The target is the GrpB protein from Bacillales.

Target sequence: MNILRKGEVCSYNEKWALLFTEEAEKLNLILRNEIVCIYHIGSTSFPGLKAKPIIDIMAVVKVINIVDKYNIKMQEIGYEPKGENGIFGRRYFQKGGDHRTHHVHINQIGSYEIKRHLAFRDYLRL

Starting nanobody (VHH), numbered sequentially along the chain rather than by an antibody scheme: QVQLQESGGGLVQPGGSLRLSCAASGSISSIYSMGWYRQDPGKGRELVALIYRSGRTKYAGSVKGRFTISRDNAKNTVYLEMSSLKPEDTAVYYCNAVLIIDGTLLVNFWGQGTQVTVSS

In silico complex, binder last:
């Protein structure tokens, strides 16, 4: 049974890194050479840490407005495009509906949002 | 950090064959996939073929049955055997390596590109 209850924290699952890798590859194929790099972020990126079982992903791209051209392809692999969703210059995508499995944050290279996510991640890895 | 050295491009007549090579060096243990993209002037790079660490392959529909990607693990080199070449295969071909670092970071590395020209 793979239905995950929304909002519940559970023990670290070793497969979260593999789920990140599989999803990151799909994103890399869709966005071709716009992708600079893709980070596994959020609580599921820390081995041994209890977390909500949602794979949070941050993709770094060259030009954020080009991402909008790929909304249909993102939908084809199950994402709901949410536009900026409250953060200027970001693109945000959700997968799984009420049984959320993935969040994708797409930011342009040089964005403060990238620094913010990585600083938090690096702090938790200490 | 991965360095990619491409070779094997050139001029060939329609129906001809070429073999592209891409040798990888550096942090090669992190390589998740290697492959080839190609680019027409003024356009983005398009996928041609990938080979994953597992040995699984993926091809663009336009090259299936004509191109074969393979890997020599001892040399950390991937090859693209191109046969039945058509004028529309003319492009700069770029080697790509995708690295997965610590299960938390995906990074693309690119070669400098090699020109393939299919023309009478």
């Amino acid at each position: 049974m793979n239905i995950l209850r929304k909002g519940e924290v559970c023990s670290y699952n070793e497969k979260w890194a593999l789920l990140f890798t599989e999803e990151a590859e799909k994103l890399n194929l869709i966005l071709r050479n716009e992708i600079v790099c893709i980070y596994h972020i959020g609580s599921t990126s820390f081995p041994g840490l209890k977390a909500k079982p949602i794979i949070d992903i941050m993709a770094v791209v060259k030009v954020i407005n080009i991402v909008d051209k790929y909304n249909i392809k993102m939908q084809e692999i199950g994402y709901e495009p949410k536009g900026e969703n409250g953060i200027f210059g970001r693109r945000y995508f959700q997968k799984g509906g009420d049984h959320r499995t993935h969040h994708v944050h797409i930011n342009q290279i040089g964005s403060y949002e990238i620094k913010r996510h990585l600083a938090f991640r690096d702090y938790l890895r200490l | 950090q991965v360095q990619l050295q491409e070779s094997g491009g050139g001029l060939v007549q329609p129906g001809g064959s070429l073999r592209l090579s891409c040798a990888a060096s550096g942090s090669i243990s992190s390589i998740y996939s290697m492959g080839w993209y190609r680019q027409d002037p003024g356009k983005g790079r398009e996928l041609v073929a990938l080979i994953y660490r597992s040995g699984r392959t993926k091809y663009a529909g336009s090259v299936k049955g004509r191109f074969t990607i393979s890997r020599d693990n001892a040399k950390n080199t991937v090859y693209l055997e191109m046969s039945s070449l058509k004028p529309e295969d003319t492009a700069v071909y770029y080697c790509n390596a995708v690295l997965i670092i610590d299960g938390t970071l995906l990074v693309n590395f690119w070669g400098q590109g090699t020109q393939v020209t299919v023309s009478s």

All structures here are computer models, and every effect on binding is predicted from them rather than measured.

Round 1 tests T57L, which leaves predicted affinity about level with the starting design, the initial reference. Neither side chain at this CDR2 position makes steady contact with the target. Binder R45 gains a backbone hydrogen bond to target N33, without evident benefit.

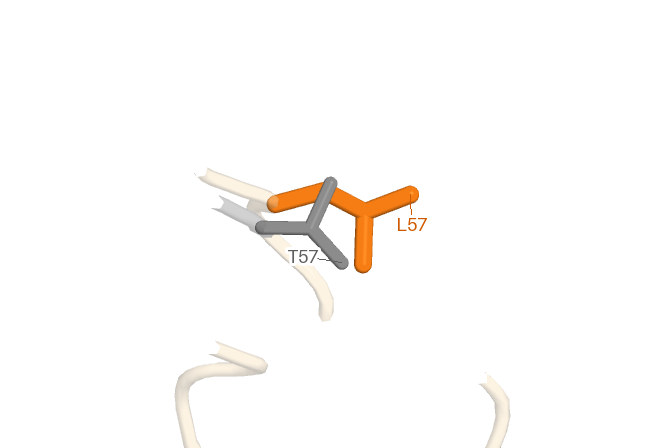
T57L, with no target residue close enough to draw; close-ups show the old side chain in gray, the new one in orange and target residues in blue. The close-ups each come from a single predicted structure, whose polar contacts are dashed; the text goes by what most predictions agree on, which may be fewer bonds.

In round 2, T104D is predicted to bind about as tightly as the reference. This CDR3 residue keeps its backbone hydrogen bond to target H40, but trades threonine's packing against H40 for a salt bridge to target R125. The gain and loss may offset each other.

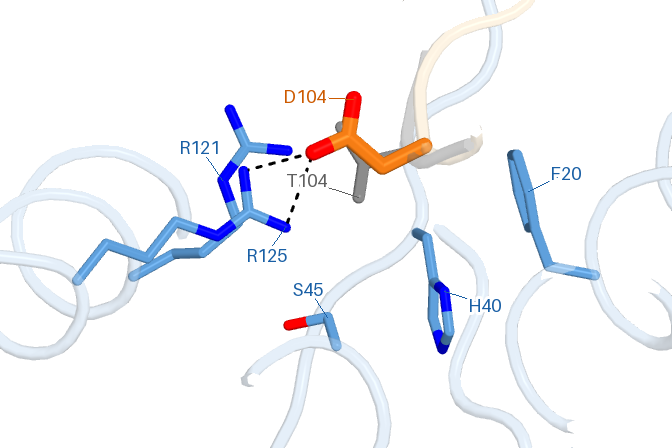
T104D with target H40, R121 and R125.

Round 3 introduces L105G, a much poorer predicted binder. Leucine at this CDR3 position rests against C37 and Y39 on a target strand, and the glycine variant cannot be placed reliably. Removing the side chain probably both sacrifices packing and loosens the backbone that pairs with that strand.

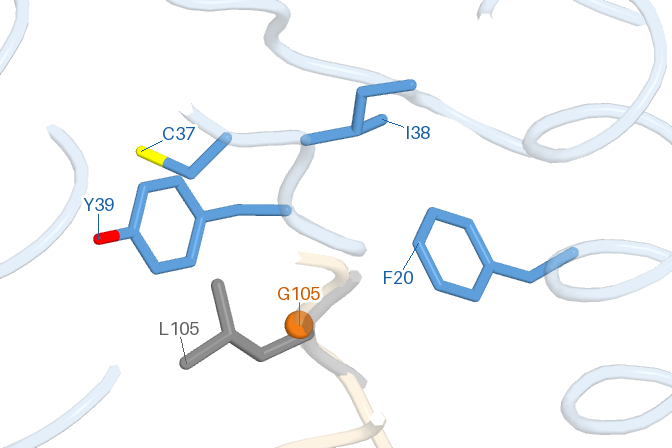
L105G with target C37, I38 and Y39.

With L50I in round 4, predicted affinity is essentially unchanged. The CDR2 leucine only grazes target E25 and L29, and isoleucine grazes L29 alone, so little seems to be at stake. Binder R45 also exchanges packing against target N33 for a backbone hydrogen bond.

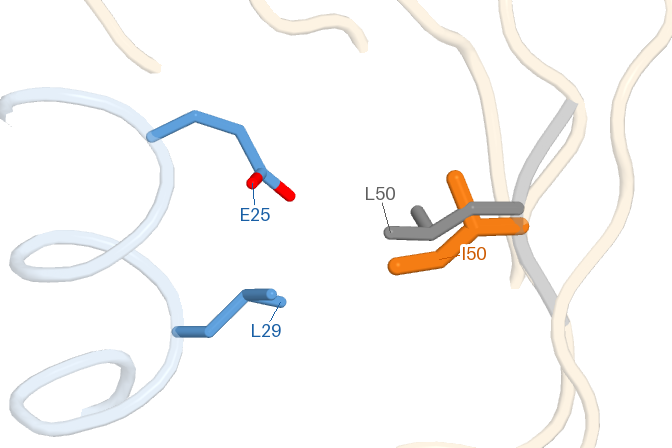
L50I with target E25 and L29.

Round 5 tests L106M, which is predicted to bind more tightly and becomes the reference. The CDR3 leucine sits against A24 and N28 of a target helix and I38 of the strand, with a backbone hydrogen bond to I38. Methionine keeps all of these and also reaches target E25. Its longer, flexible side chain may fill the space between helix and strand better.

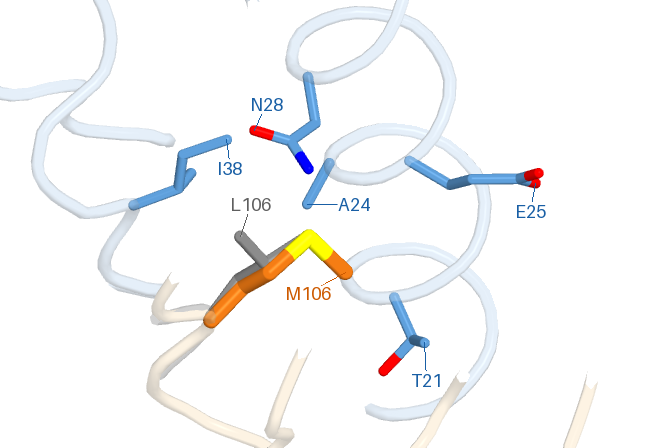
L106M with target A24, E25, N28 and I38.

L105T, in round 6, is a comparable predicted binder and is not retained. Threonine still meets target Y39 but loses C37, and binder T104 no longer packs against target H40. A smaller side chain appears sufficient here, perhaps because β-branched threonine suits an extended backbone.

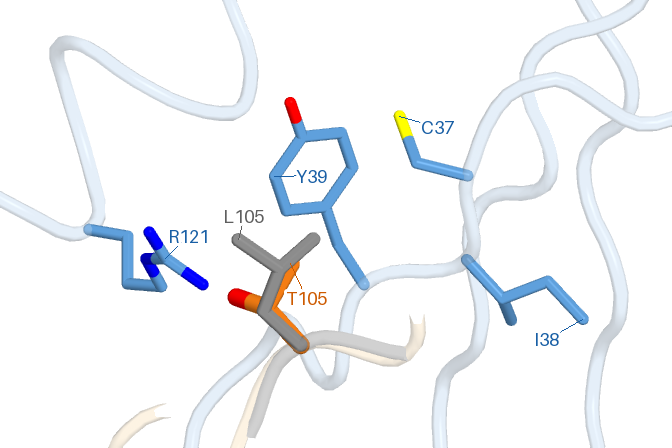
L105T with target C37 and Y39.

Round 7 combines I100V/L105P, and predicted affinity is much lower. In the reference, these CDR3 residues contact target T21 and C37/Y39, respectively; the variant has no dependable binding mode. Valine shortens the side chain facing T21, while proline could distort the strand pairing on either side of position 105. Neither mutation is tested alone, so their effects cannot be separated.

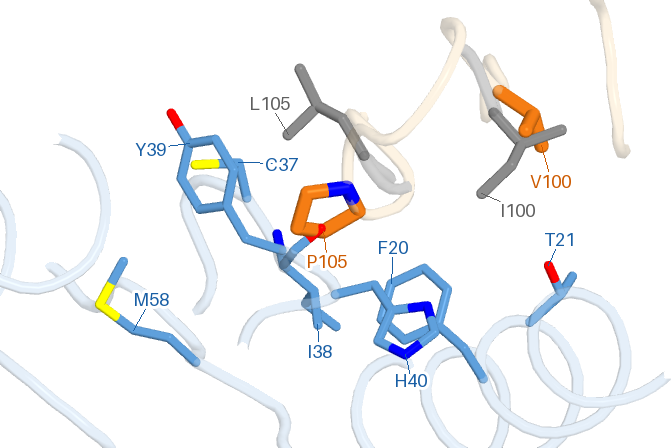
I100V/L105P, overlaid on the reference pose, with target T21, C37 and Y39.

R53S, in round 8, makes no appreciable difference to predicted affinity. Neither residue at this CDR2 position engages the target steadily, and a new backbone hydrogen bond from binder R45 to target R32 brings no clear advantage.

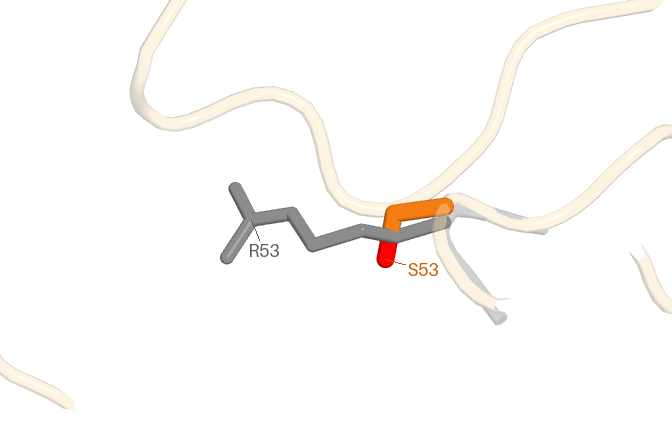
R53S, with no target residue near enough to be shown.

In round 9, T104Y is predicted to bind about as well as the reference, so threonine stays. Tyrosine packs against target Y39 and R121 instead of H40, while the backbone hydrogen bond to H40 persists. The similar results for threonine, aspartate and tyrosine suggest that this position contributes mainly through its backbone.

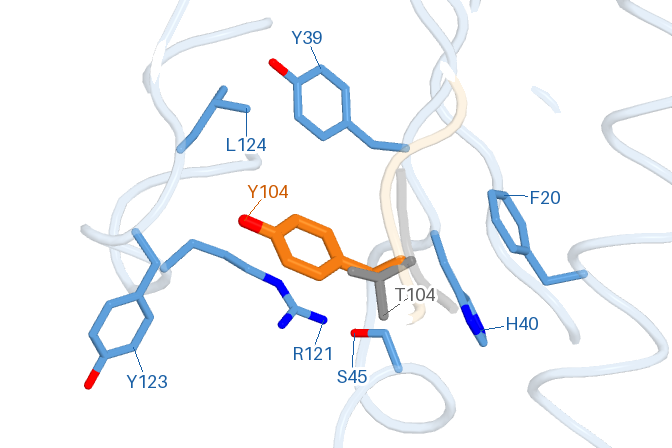
T104Y with target Y39, H40 and R121.

Round 10 pairs T57L/V107K. Predicted affinity is higher, and both mutations enter the reference. L57 makes no steady target contact. In CDR3, valine only brushes target V36 and C37, whereas lysine lies against C37, presumably through the hydrocarbon part of its side chain. Binder R45 also gains a backbone hydrogen bond to target R32. Because T57L alone was neutral in round 1, V107K is the likelier contributor, although it is not tested separately.

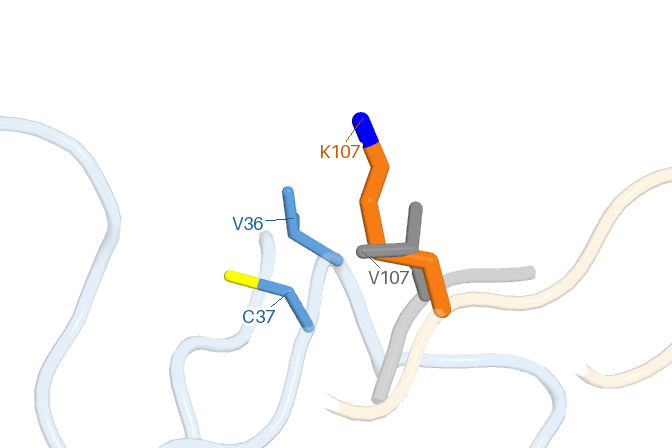
V107K with target V36 and C37.

V98P, in round 11, is predicted to bind much more weakly. The valine, near the start of CDR3, has only a slight contact with target N28, which does not explain so large a loss. The variant yields no reliable complex, possibly because proline disturbs the base of the loop.

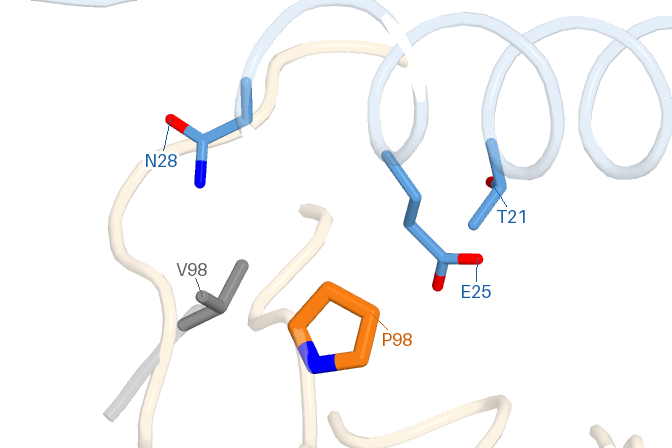
V98P with target T21, E25 and N28.

In round 12, V98Y is a far poorer predicted binder, with no convincing placement on the target. A bulky ring may not fit where valine just reaches target N28. Together with the proline result, this suggests that a compact, β-branched residue here helps position CDR3.

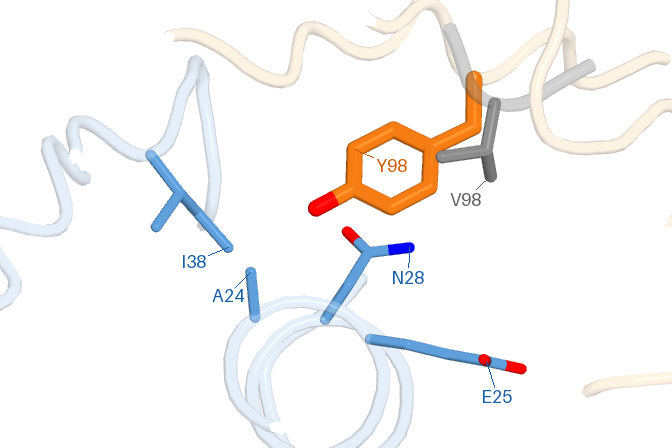
V98Y with target A24, E25, N28 and I38.

Round 13 applies L105T to the current reference, and predicted affinity stays about the same. As in round 6, contact with target Y39 survives, while contact with C37 and the packing of binder T104 against target H40 are lost. Leucine is kept.

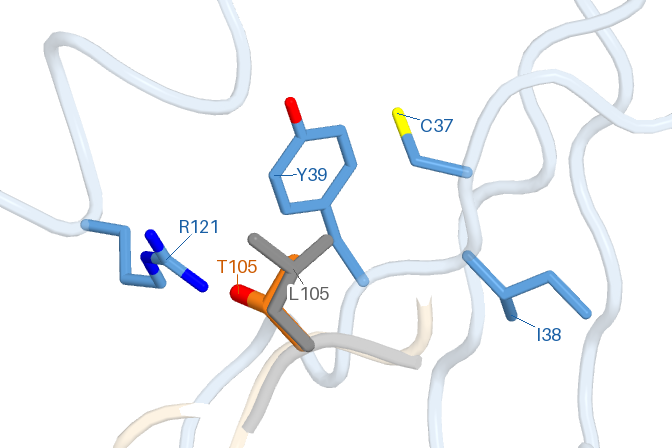
L105T with target C37, I38 and Y39.

Round 14 introduces S33Y, which is predicted to bind more tightly and becomes the reference. The CDR1 serine has no steady target contact, but the longer tyrosine forms a hydrogen bond to target N28. Elsewhere, binder E46 gains a salt bridge to target R32, binder N108 a backbone hydrogen bond to target V36, and binder W110 packing against target N33. The benefit may therefore include better seating of the whole nanobody.

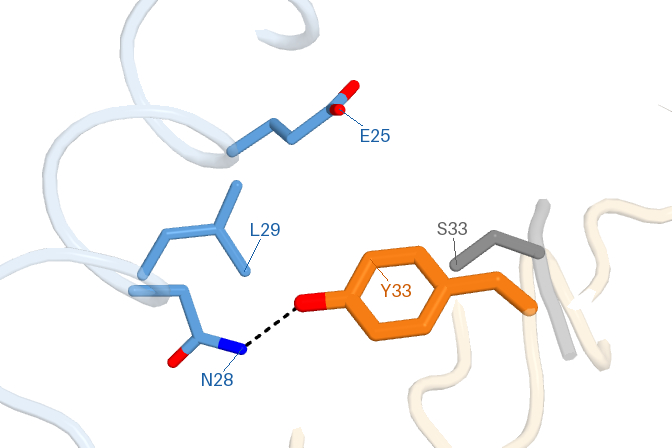
S33Y with target E25, N28 and L29.

With Y33S/V98N in round 15, predicted affinity is much lower. Serine gives up the hydrogen bond to target N28, which asparagine, like valine, only grazes. Binder Y37 and R45 also lose contacts with the target loop at R32 and N33. The drop exceeds the gain from S33Y, hinting that polar asparagine is also a poor substitute for valine, though it is not tested alone.

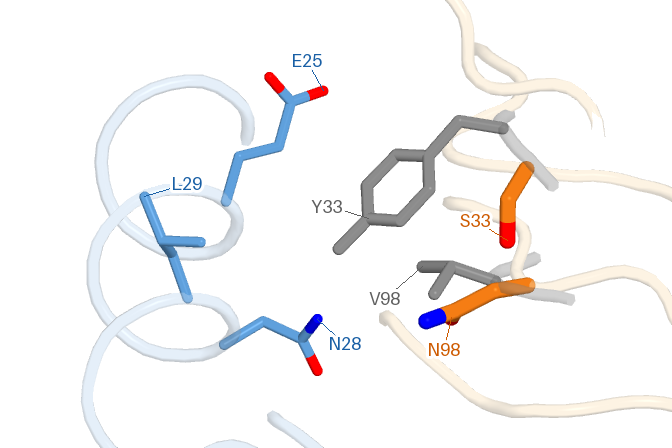
Y33S/V98N with target E25, N28 and L29.

R56N, in round 16, is a similar predicted binder and is not carried forward. In the reference, this CDR2 arginine forms a salt bridge to target E25; asparagine makes no steady contact. Binder Y33 now packs against E25, which may compensate, or the salt bridge may simply contribute little.

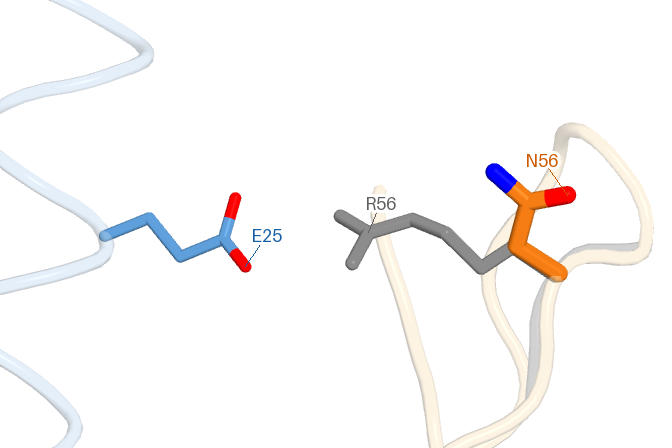
R56N with target E25.

Round 17 combines L105W/M106Y, which is predicted to bind much more weakly. The original residues cover target C37 and Y39 and the space between I38 and the helix, and the variant cannot be positioned with confidence. Adjacent aromatic rings may crowd this region and prevent strand pairing, but either mutation or both could be responsible.

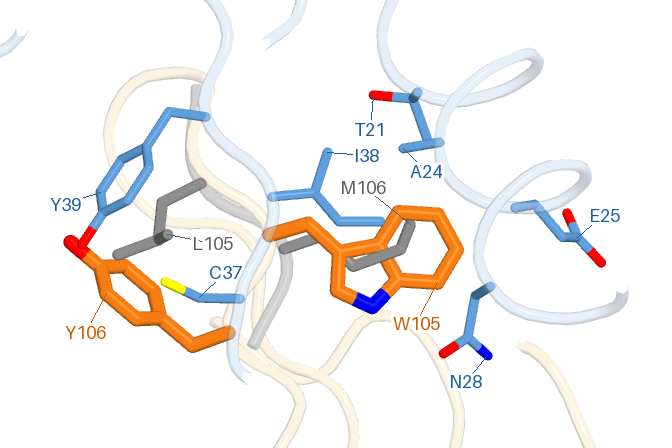
L105W/M106Y with target A24, N28, C37, I38 and Y39.

The best design is the reference from round 14, carrying S33Y/T57L/L106M/V107K. It has a confidently modelled interface and is predicted to bind much more tightly than the starting nanobody.

Final sequence: QVQLQESGGGLVQPGGSLRLSCAASGSISSIYYMGWYRQDPGKGRELVALIYRSGRLKYAGSVKGRFTISRDNAKNTVYLEMSSLKPEDTAVYYCNAVLIIDGTLMKNFWGQGTQVTVSS

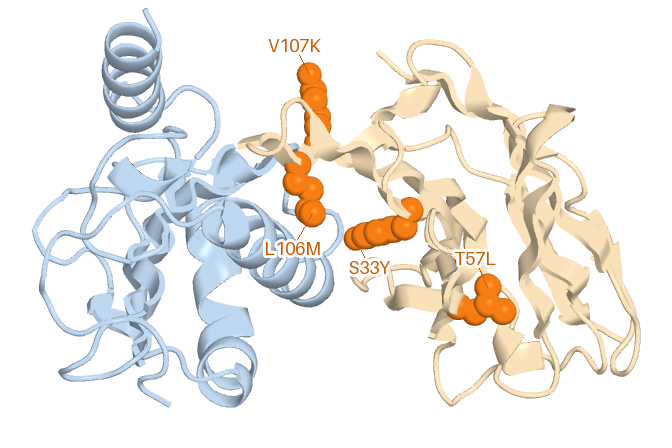
The final complex, with the target in pale blue, the binder in pale orange and side chains that differ from the start as orange spheres.

For this target, the predictions favor a CDR3 that runs along the target strand, with backbone hydrogen bonds from binder positions 104, 106 and 108 to target H40, I38 and V36. Position 104 accepts varied side chains, and 105 accepts leucine or threonine against target Y39. Flexible, nonpolar methionine is preferred at 106, between strand and helix, and a long side chain such as lysine appears to suit 107 beside target C37.

On the helix, the models favor hydrogen-bonding side chains: binder Y33 and N108 for target N28, and binder Y32 and Y52 for target E25. Binder Y32 and I100 cover target T21, while framework residues Y37, R45, E46 and W110 meet the target's R32–N33 loop. The single substitutions tried at binder positions 50, 53, 56 and 57 matter little. The predictions argue for keeping compact valine at 98, and against glycine at 105 and the combinations I100V/L105P and L105W/M106Y.